# Side-chain substitutions in a nanobody against an Aquimarina protein

The target is a DUF4890 domain-containing protein from Aquimarina.

Target sequence: MKTIKLVLAILVCSFSLSAQSDDKESIKNKELRKEFYESLSEDQKTQFESQKQLRETQKQTMEATFSEEQRSIVANQSLTKKERRKALFPTFSEEQRQMSKTHRDAIKQEKEKFKASLSESQLEKYEQLKKRKGRDRHKNH

Starting nanobody, numbered sequentially along the chain: QVQLVESGGGLVQPGRSLRLSCAASGYTLSNNWVAWYRQAPGKQRELVASIYPDGLLVYADSVKGRFTISRDNGKNTVYLQMNSLKPEDTAVYYCNVNYGRYWGQGTQVTVSS

Here is the predicted structure of the unmutated complex.
Amino acid sequence: MKTIKLVLAILVCSFSLSAQSDDKESIKNKELRKEFYESLSEDQKTQFESQKQLRETQKQTMEATFSEEQRSIVANQSLTKKERRKALFPTFSEEQRQMSKTHRDAIKQEKEKFKASLSESQLEKYEQLKKRKGRDRHKNH
Amino acid sequence: QVQLVESGGGLVQPGRSLRLSCAASGYTLSNNWVAWYRQAPGKQRELVASIYPDGLLVYADSVKGRFTISRDNGKNTVYLQMNSLKPEDTAVYYCNVNYGRYWGQGTQVTVSS
Repeated sequence: MKTIKLVLAILVCSFSLSAQSDDKESIKNKELRKEFYESLSEDQKTQFESQKQLRETQKQTMEATFSEEQRSIVANQSLTKKERRKALFPTFSEEQRQMSKTHRDAIKQEKEKFKASLSESQLEKYEQLKKRKGRDRHKNH
Repeated sequence: QVQLVESGGGLVQPGRSLRLSCAASGYTLSNNWVAWYRQAPGKQRELVASIYPDGLLVYADSVKGRFTISRDNGKNTVYLQMNSLKPEDTAVYYCNVNYGRYWGQGTQVTVSS
């Protein structure tokens, strides 16, 4: 209950304060995300929120295995997030690479379960949001 | 519904051992990621030990060599063997399944003279 309200409040508050030249498409995308989320059953919302928690837990688990060198890379504020990842990945041990693969497989499985729970109408909205997210990433680069 | 029940906590003297159990119902623990977390008074909850679907074991540095996580698939139960206990190990210990999806109620471990 509180987690769902917090997520909705963050999305709504952020959208209501934004005003820029591409704001109409950005606002439409934010409205589509809100509409999709509100269309979910409580079980579906739980599955959706579980993906976020799963990723956060996996991040925490990987960080618990970091060497001092790896911690220094992650803490280096002189680097961008992309630069930190580029510096970090070559330092992974065989065990850390195995953990990373297992983490990706678990994410994929949870995404597939969530997608399978969607009605036809929900799936259409979900796929529309994925296409717009992909376009937004290409536009930024 | 999924339930995780931790047991085996208690009050013990430093240097002693305890074995915690996490018994699951409504969910099969084999081939799943399972972990023990702990939360000491005034601290954030922290990972202690985890067991991966492929059998990989991961431990926090503070417990390496003293704690052992294991799984009994026949009993659908995960264990934490805690040896050479220290006052710093005092905490509520939680069982966690599938990267935060399911949590037990916790069991208190107190290590004190």

All structures and binding outcomes here come from computational prediction, not measurement.

## 1. D54->N and Y99->V

Introducing D54->N and Y99->V into the binder greatly lowers its predicted affinity. D54, in CDR2, only grazes the target, whereas Y99, in CDR3, rests against target L54, T57, Q58, H103 and A106. The variant has no reliably modelled binding position. Losing the aromatic ring is a plausible cause, but the two effects cannot be separated.

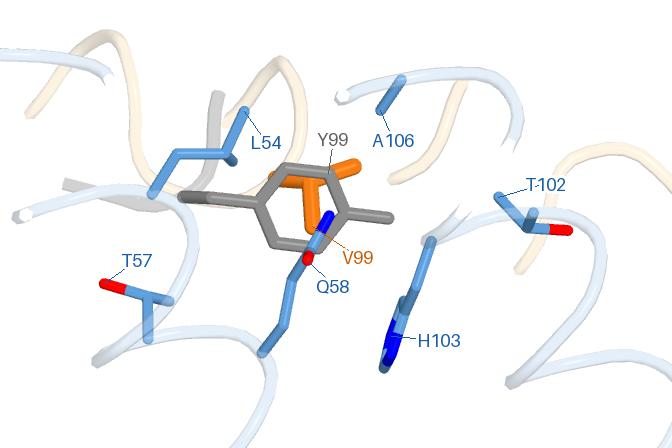
Y99->V beside target L54, T57, Q58, T102, H103 and A106, with the old side chain gray, the new one orange and target residues blue. Only one of the repeated predictions is pictured each time, with dashes for its possible hydrogen bonds; a bond that most other predictions lack is treated as absent in the text.

## 2. Y99->I

There is reason to expect that Y99->I makes binding much weaker. Isoleucine retains target L54 and T57 but loses Q58, H103, A106 and the backbone hydrogen bond to T57. Binder R101 also loses its salt bridge to target E110. A short, branched side chain apparently cannot span this site.

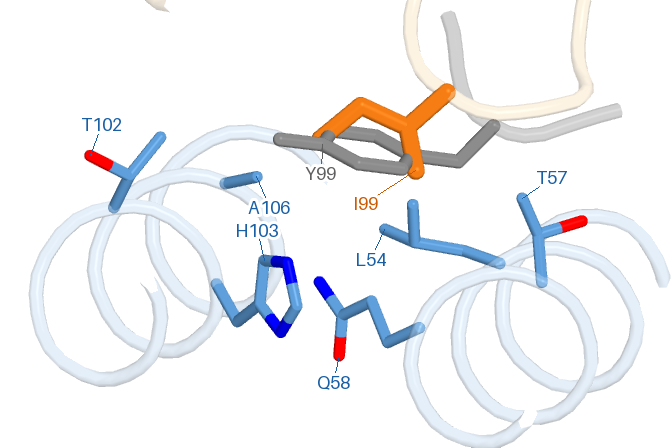
Y99->I beside target L54, T57, Q58, T102, H103 and A106.

## 3. Y52->S and L56->I

Placed in the starting design, Y52->S and L56->I shift predicted binding sharply for the worse. In CDR2, Y52 lies against target T61, M99, T102 and H103, hydrogen-bonding to H103, while L56 meets target E95 and M99. Serine offers little of tyrosine's packing surface, but the new complex is too uncertain to show which substitution matters.

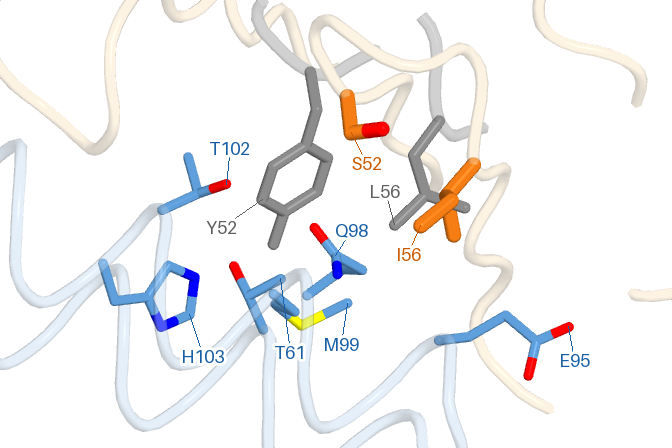
Y52->S and L56->I near target T61, E95, Q98, M99, T102 and H103.

## 4. L56->F

Predicted binding with L56->F worsens greatly. Leucine sits against target E95 and M99, and with phenylalanine no dependable arrangement emerges. A rigid ring may fit less readily here, although there are no new contacts to confirm this.

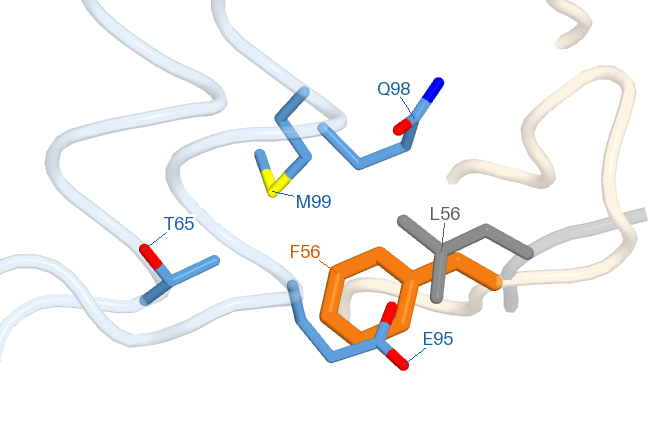
L56->F near target T65, E95, Q98 and M99.

## 5. Y99->W

Y99->W likely makes the nanobody a tighter binder than the starting design. Tryptophan preserves tyrosine's contacts, including the backbone hydrogen bond to target T57, and also reaches target T102. Its broader ring system probably covers this helical surface more fully. This variant becomes the best design so far.

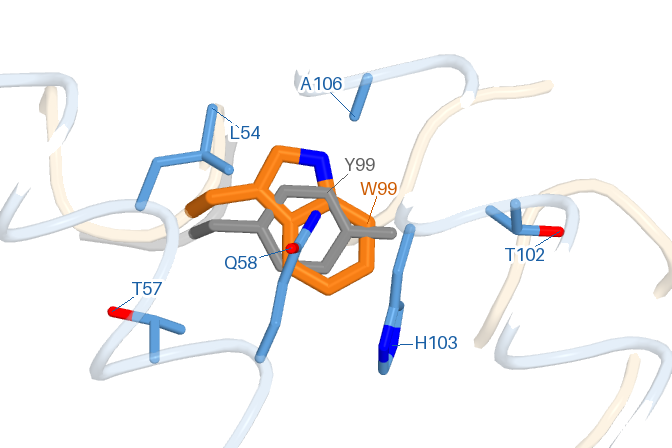
Y99->W beside target L54, T57, Q58, T102, H103 and A106.

## 6. L56->Y and W99->F

Introducing L56->Y and W99->F lowers predicted affinity relative to the best design so far. Both new rings meet the same target residues as their predecessors. However, the backbone hydrogen bond to target T57 disappears, as does a salt bridge between binder D61 and target R71. These polar losses may explain the decline, and either substitution could cause them.

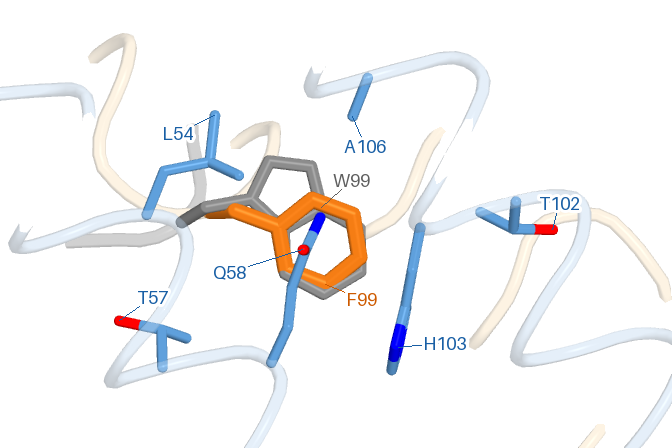
W99->F beside target L54, T57, Q58, T102, H103 and A106.

## 7. W33->Y and G100->T

W33->Y and G100->T together are expected to make binding weaker. In CDR1, W33 leans on target T57, whereas tyrosine merely brushes target T61. CDR3 position 100 stays peripheral. Binder R101 gains contact with target Q53, but binder Y37 loses its hydrogen bond to target Q60, and binder Y52 and V58 lose some packing. The pair seems to disturb the surrounding fit.

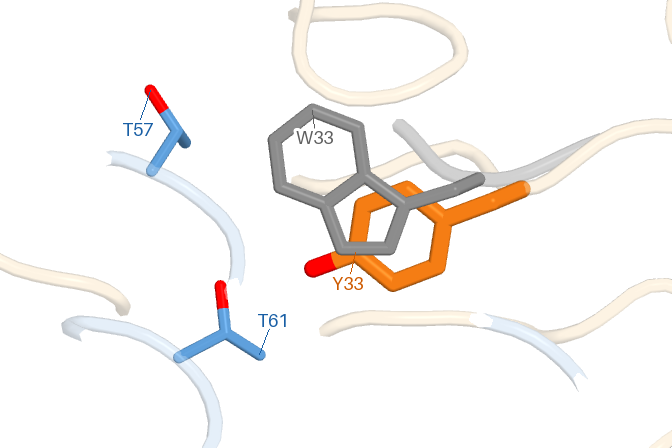
W33->Y near target T57 and T61.

## 8. S50->R and P53->L

Placed in the best design so far, S50->R and P53->L shift predicted binding very unfavorably. In CDR2, binder S50 lightly touches target T61, and P53 rests on target T102. The variant cannot be placed with confidence. Arginine adds bulk and charge, and replacing proline frees the loop backbone, so either could be responsible.

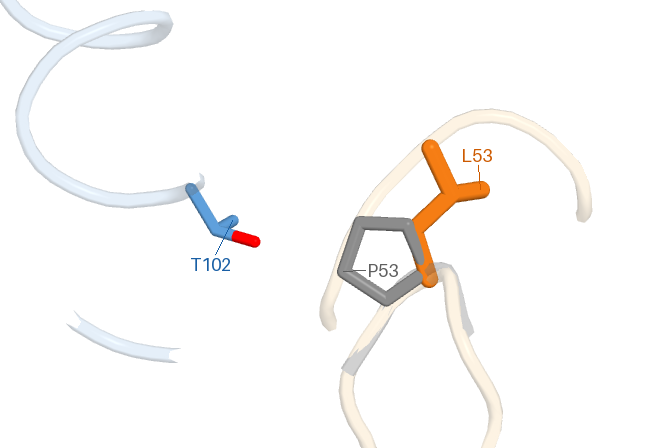
P53->L near target T102, with the variant overlaid on the earlier design's pose.

## 9. Y52->F and R101->H

Modelled binding with Y52->F and R101->H worsens. Phenylalanine keeps tyrosine's packing partners but lacks the hydroxyl, and the hydrogen bond to target H103 goes. CDR3 residue R101 only skims the target in this background, as does histidine. Binder W99 also stops packing against target T57. The missing hydroxyl is a reasonable suspect, though it is not tested alone.

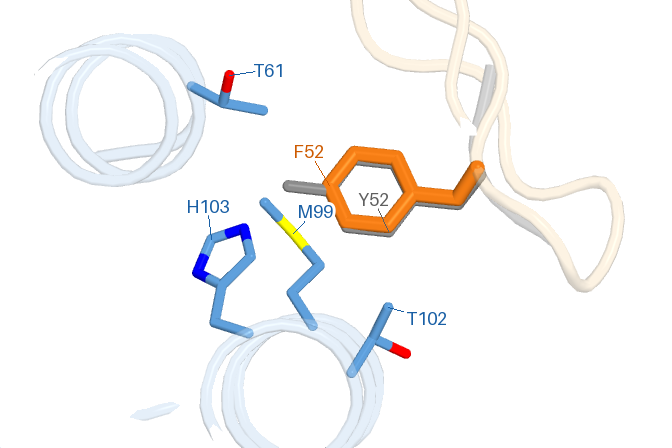
Y52->F beside target T61, M99, T102 and H103.

## 10. W99->T

W99->T likely makes the nanobody a far looser binder than the best design so far. Threonine gives up all of tryptophan's contacts and meets target E110 instead. Binder Y37 trades its hydrogen bond to target Q60 for packing against target T57. Without the large ring, the nanobody appears to lose an anchor.

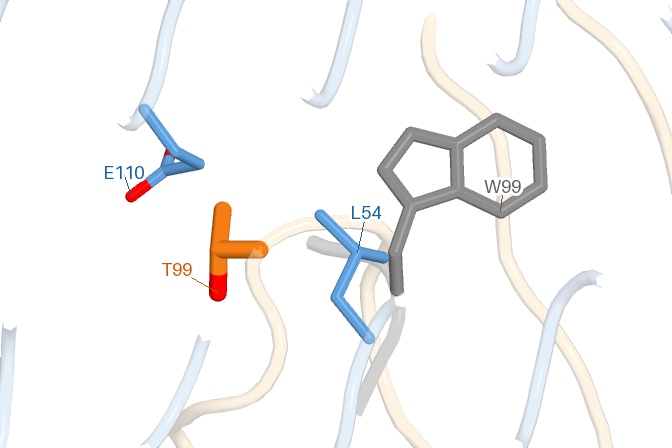
W99->T near target L54 and E110, with the old binder overlaid on the new pose.

## 11. S50->G

Introducing S50->G greatly lowers predicted affinity. Serine hardly touches target T61, and glycine makes no consistent contact, yet the neighbors rearrange. Binder W33 moves from target T57 to T61, binder Y37 switches its hydrogen bond from target Q60 to T61, and binder Y52 leaves T61. Serine may therefore support the binding face, a role that flexible glycine fills poorly.

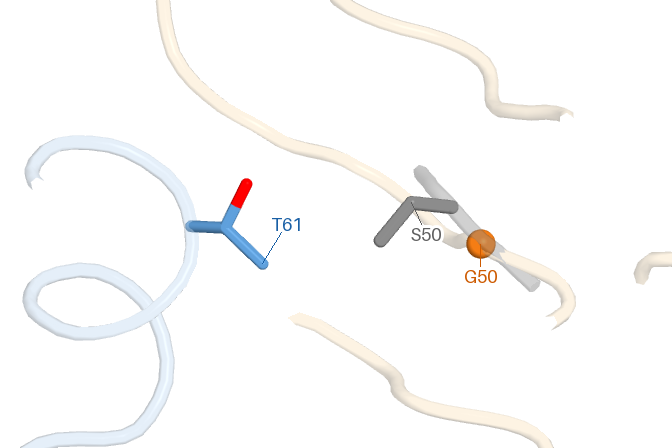
S50->G near target T61.

## 12. Y52->I and N98->S

There is reason to expect that Y52->I and N98->S make binding weaker. Isoleucine keeps target M99 and T102 but loses T61 and H103, including the hydrogen bond. In CDR3, N98's faint contact with target E110 and K113 lapses with serine. The larger contact loss suggests position 52 as the cause, without isolating it.

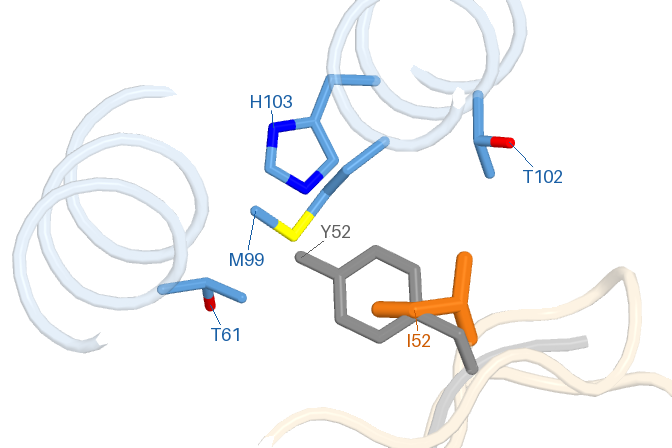
Y52->I beside target T61, M99, T102 and H103.

## 13. Y52->F and W99->Y

Y52->F and W99->Y, when placed in the best design so far, shift predicted binding strongly for the worse. No trustworthy model of the complex results. One substitution removes the hydroxyl that bonds to target H103, and the other shrinks the ring lying against that same residue, so the losses may compound.

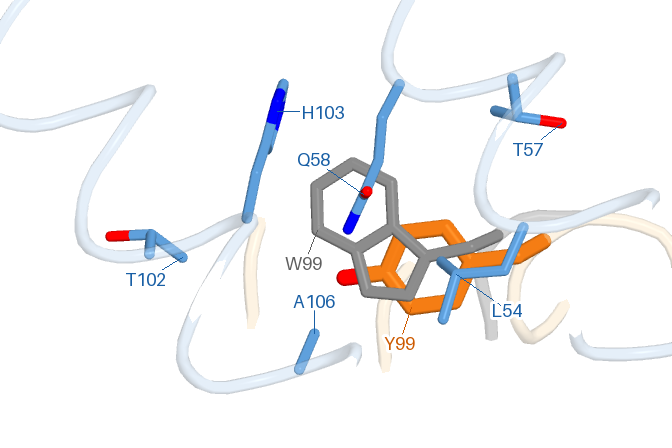
W99->Y beside target L54, T57, Q58, T102, H103 and A106.

## 14. W33->A and Y52->F

Predicted binding with W33->A and Y52->F worsens greatly. Alanine loses the contact with target T57, and phenylalanine packs without hydrogen-bonding to target H103. Binder Y37 also parts from target Q60, and binder V58 from target T65. A new hydrogen bond from binder D54 to target Q98 apparently cannot compensate.

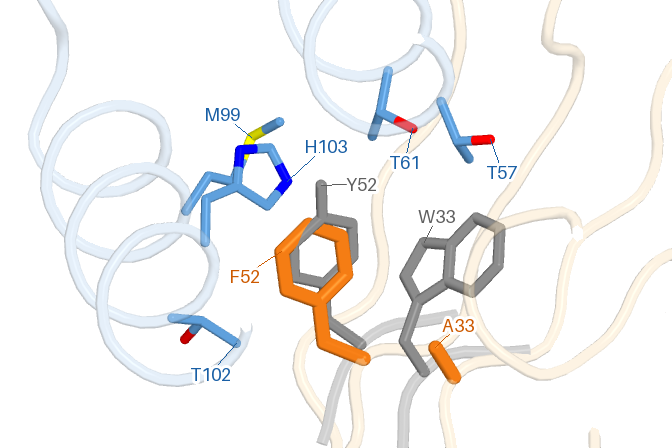
Y52->F and W33->A near target T57, T61, M99, T102 and H103.

## 15. L56->V and N98->V

L56->V and N98->V likely make the nanobody a tighter binder. V56 meets target E95 and M99 just as leucine does, while V98 grazes target E110 and no longer K113. These contacts do not explain the gain, and neither substitution can be credited alone. Both join W99 in the new best design so far.

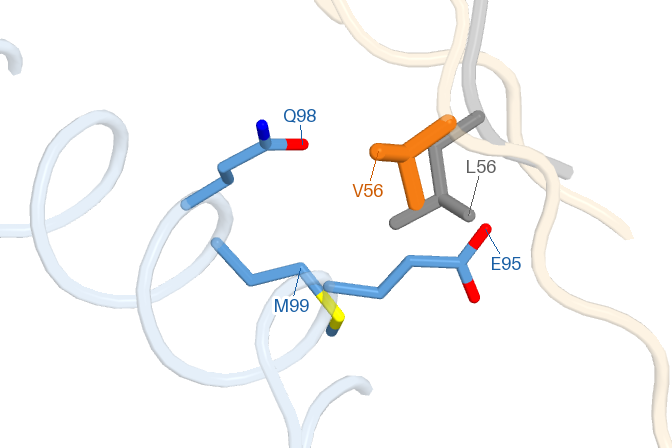
L56->V beside target E95, Q98 and M99.

## 16. W99->Y

Introducing W99->Y into this design greatly lowers its predicted affinity. Tyrosine keeps target L54, T57, A106 and the backbone hydrogen bond, but loses Q58, T102 and H103. Since nothing else is substituted, the result supports the value of tryptophan's wider reach.

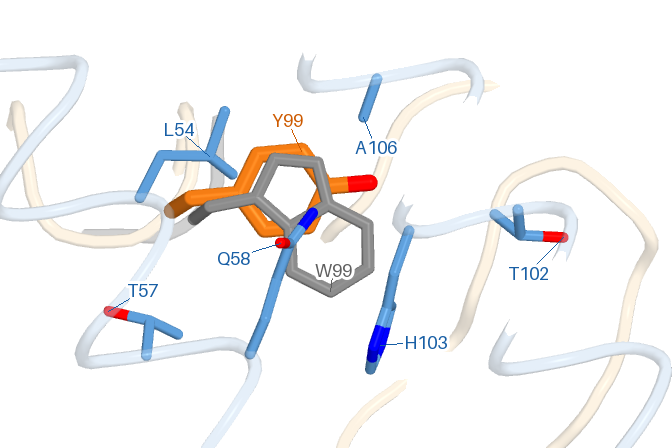
W99->Y beside target L54, T57, Q58, T102, H103 and A106.

## 17. Y52->W and V58->I

Y52->W and V58->I are expected to make binding much weaker, and the nanobody settles in a different position. Both CDR2 residues leave the patch around target T61 and M99. W52 meets target L54, A106, Q109, E110 and K113, hydrogen-bonding to Q109, while I58 meets Q109 and K113. The added bulk may not fit the original site.

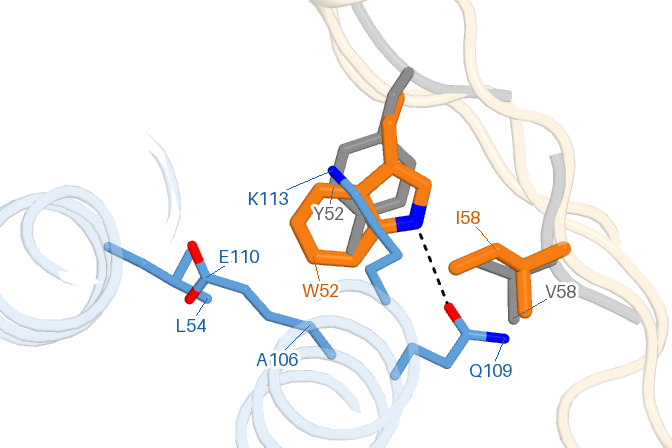
Y52->W and V58->I near target L54, A106, Q109, E110 and K113, with the old binder overlaid on the new pose.

## The final design and the target's preferences

The best design overall is variant 15, carrying L56->V, N98->V and Y99->W. Its interface is confidently modelled, and it is predicted to bind far better than the starting nanobody.

Final sequence: QVQLVESGGGLVQPGRSLRLSCAASGYTLSNNWVAWYRQAPGKQRELVASIYPDGVLVYADSVKGRFTISRDNGKNTVYLQMNSLKPEDTAVYYCNVVWGRYWGQGTQVTVSS

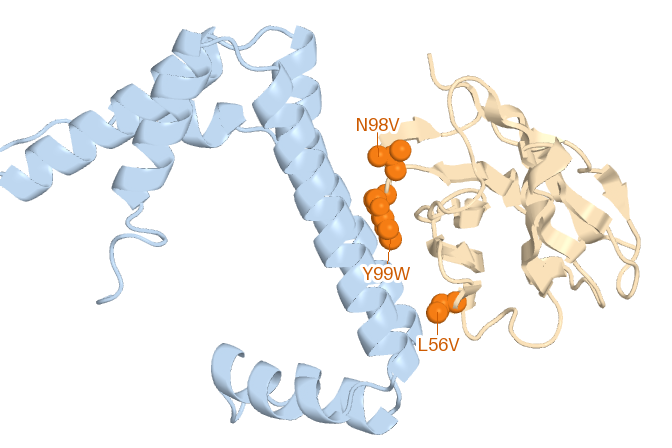
The final complex, with the target pale blue, the binder pale orange and side chains that differ from the start shown as orange spheres.

The predictions favor a binder that covers the target's helices with aromatic side chains. The clearest preference is for tryptophan at position 99, spanning target L54, T57, Q58, T102, H103 and A106. Position 52 appears to need tyrosine, which combines packing with a hydrogen bond to target H103, although it is only ever replaced alongside another residue.

Around these, the favored design places W33 against target T57, framework L47 against target T61, and P53 against target T102. Compact, nonpolar V56 and V58 flank target M99, with V56 supported only in combination with V98. Binder R101 forms a salt bridge with target E110, though it lies near the like charge of target K113.

The predictions argue against smaller side chains at position 99, phenylalanine at 56 and glycine at 50. More tentatively, they disfavor shrinking W33, replacing Y52, or enlarging positions 52 and 58 together.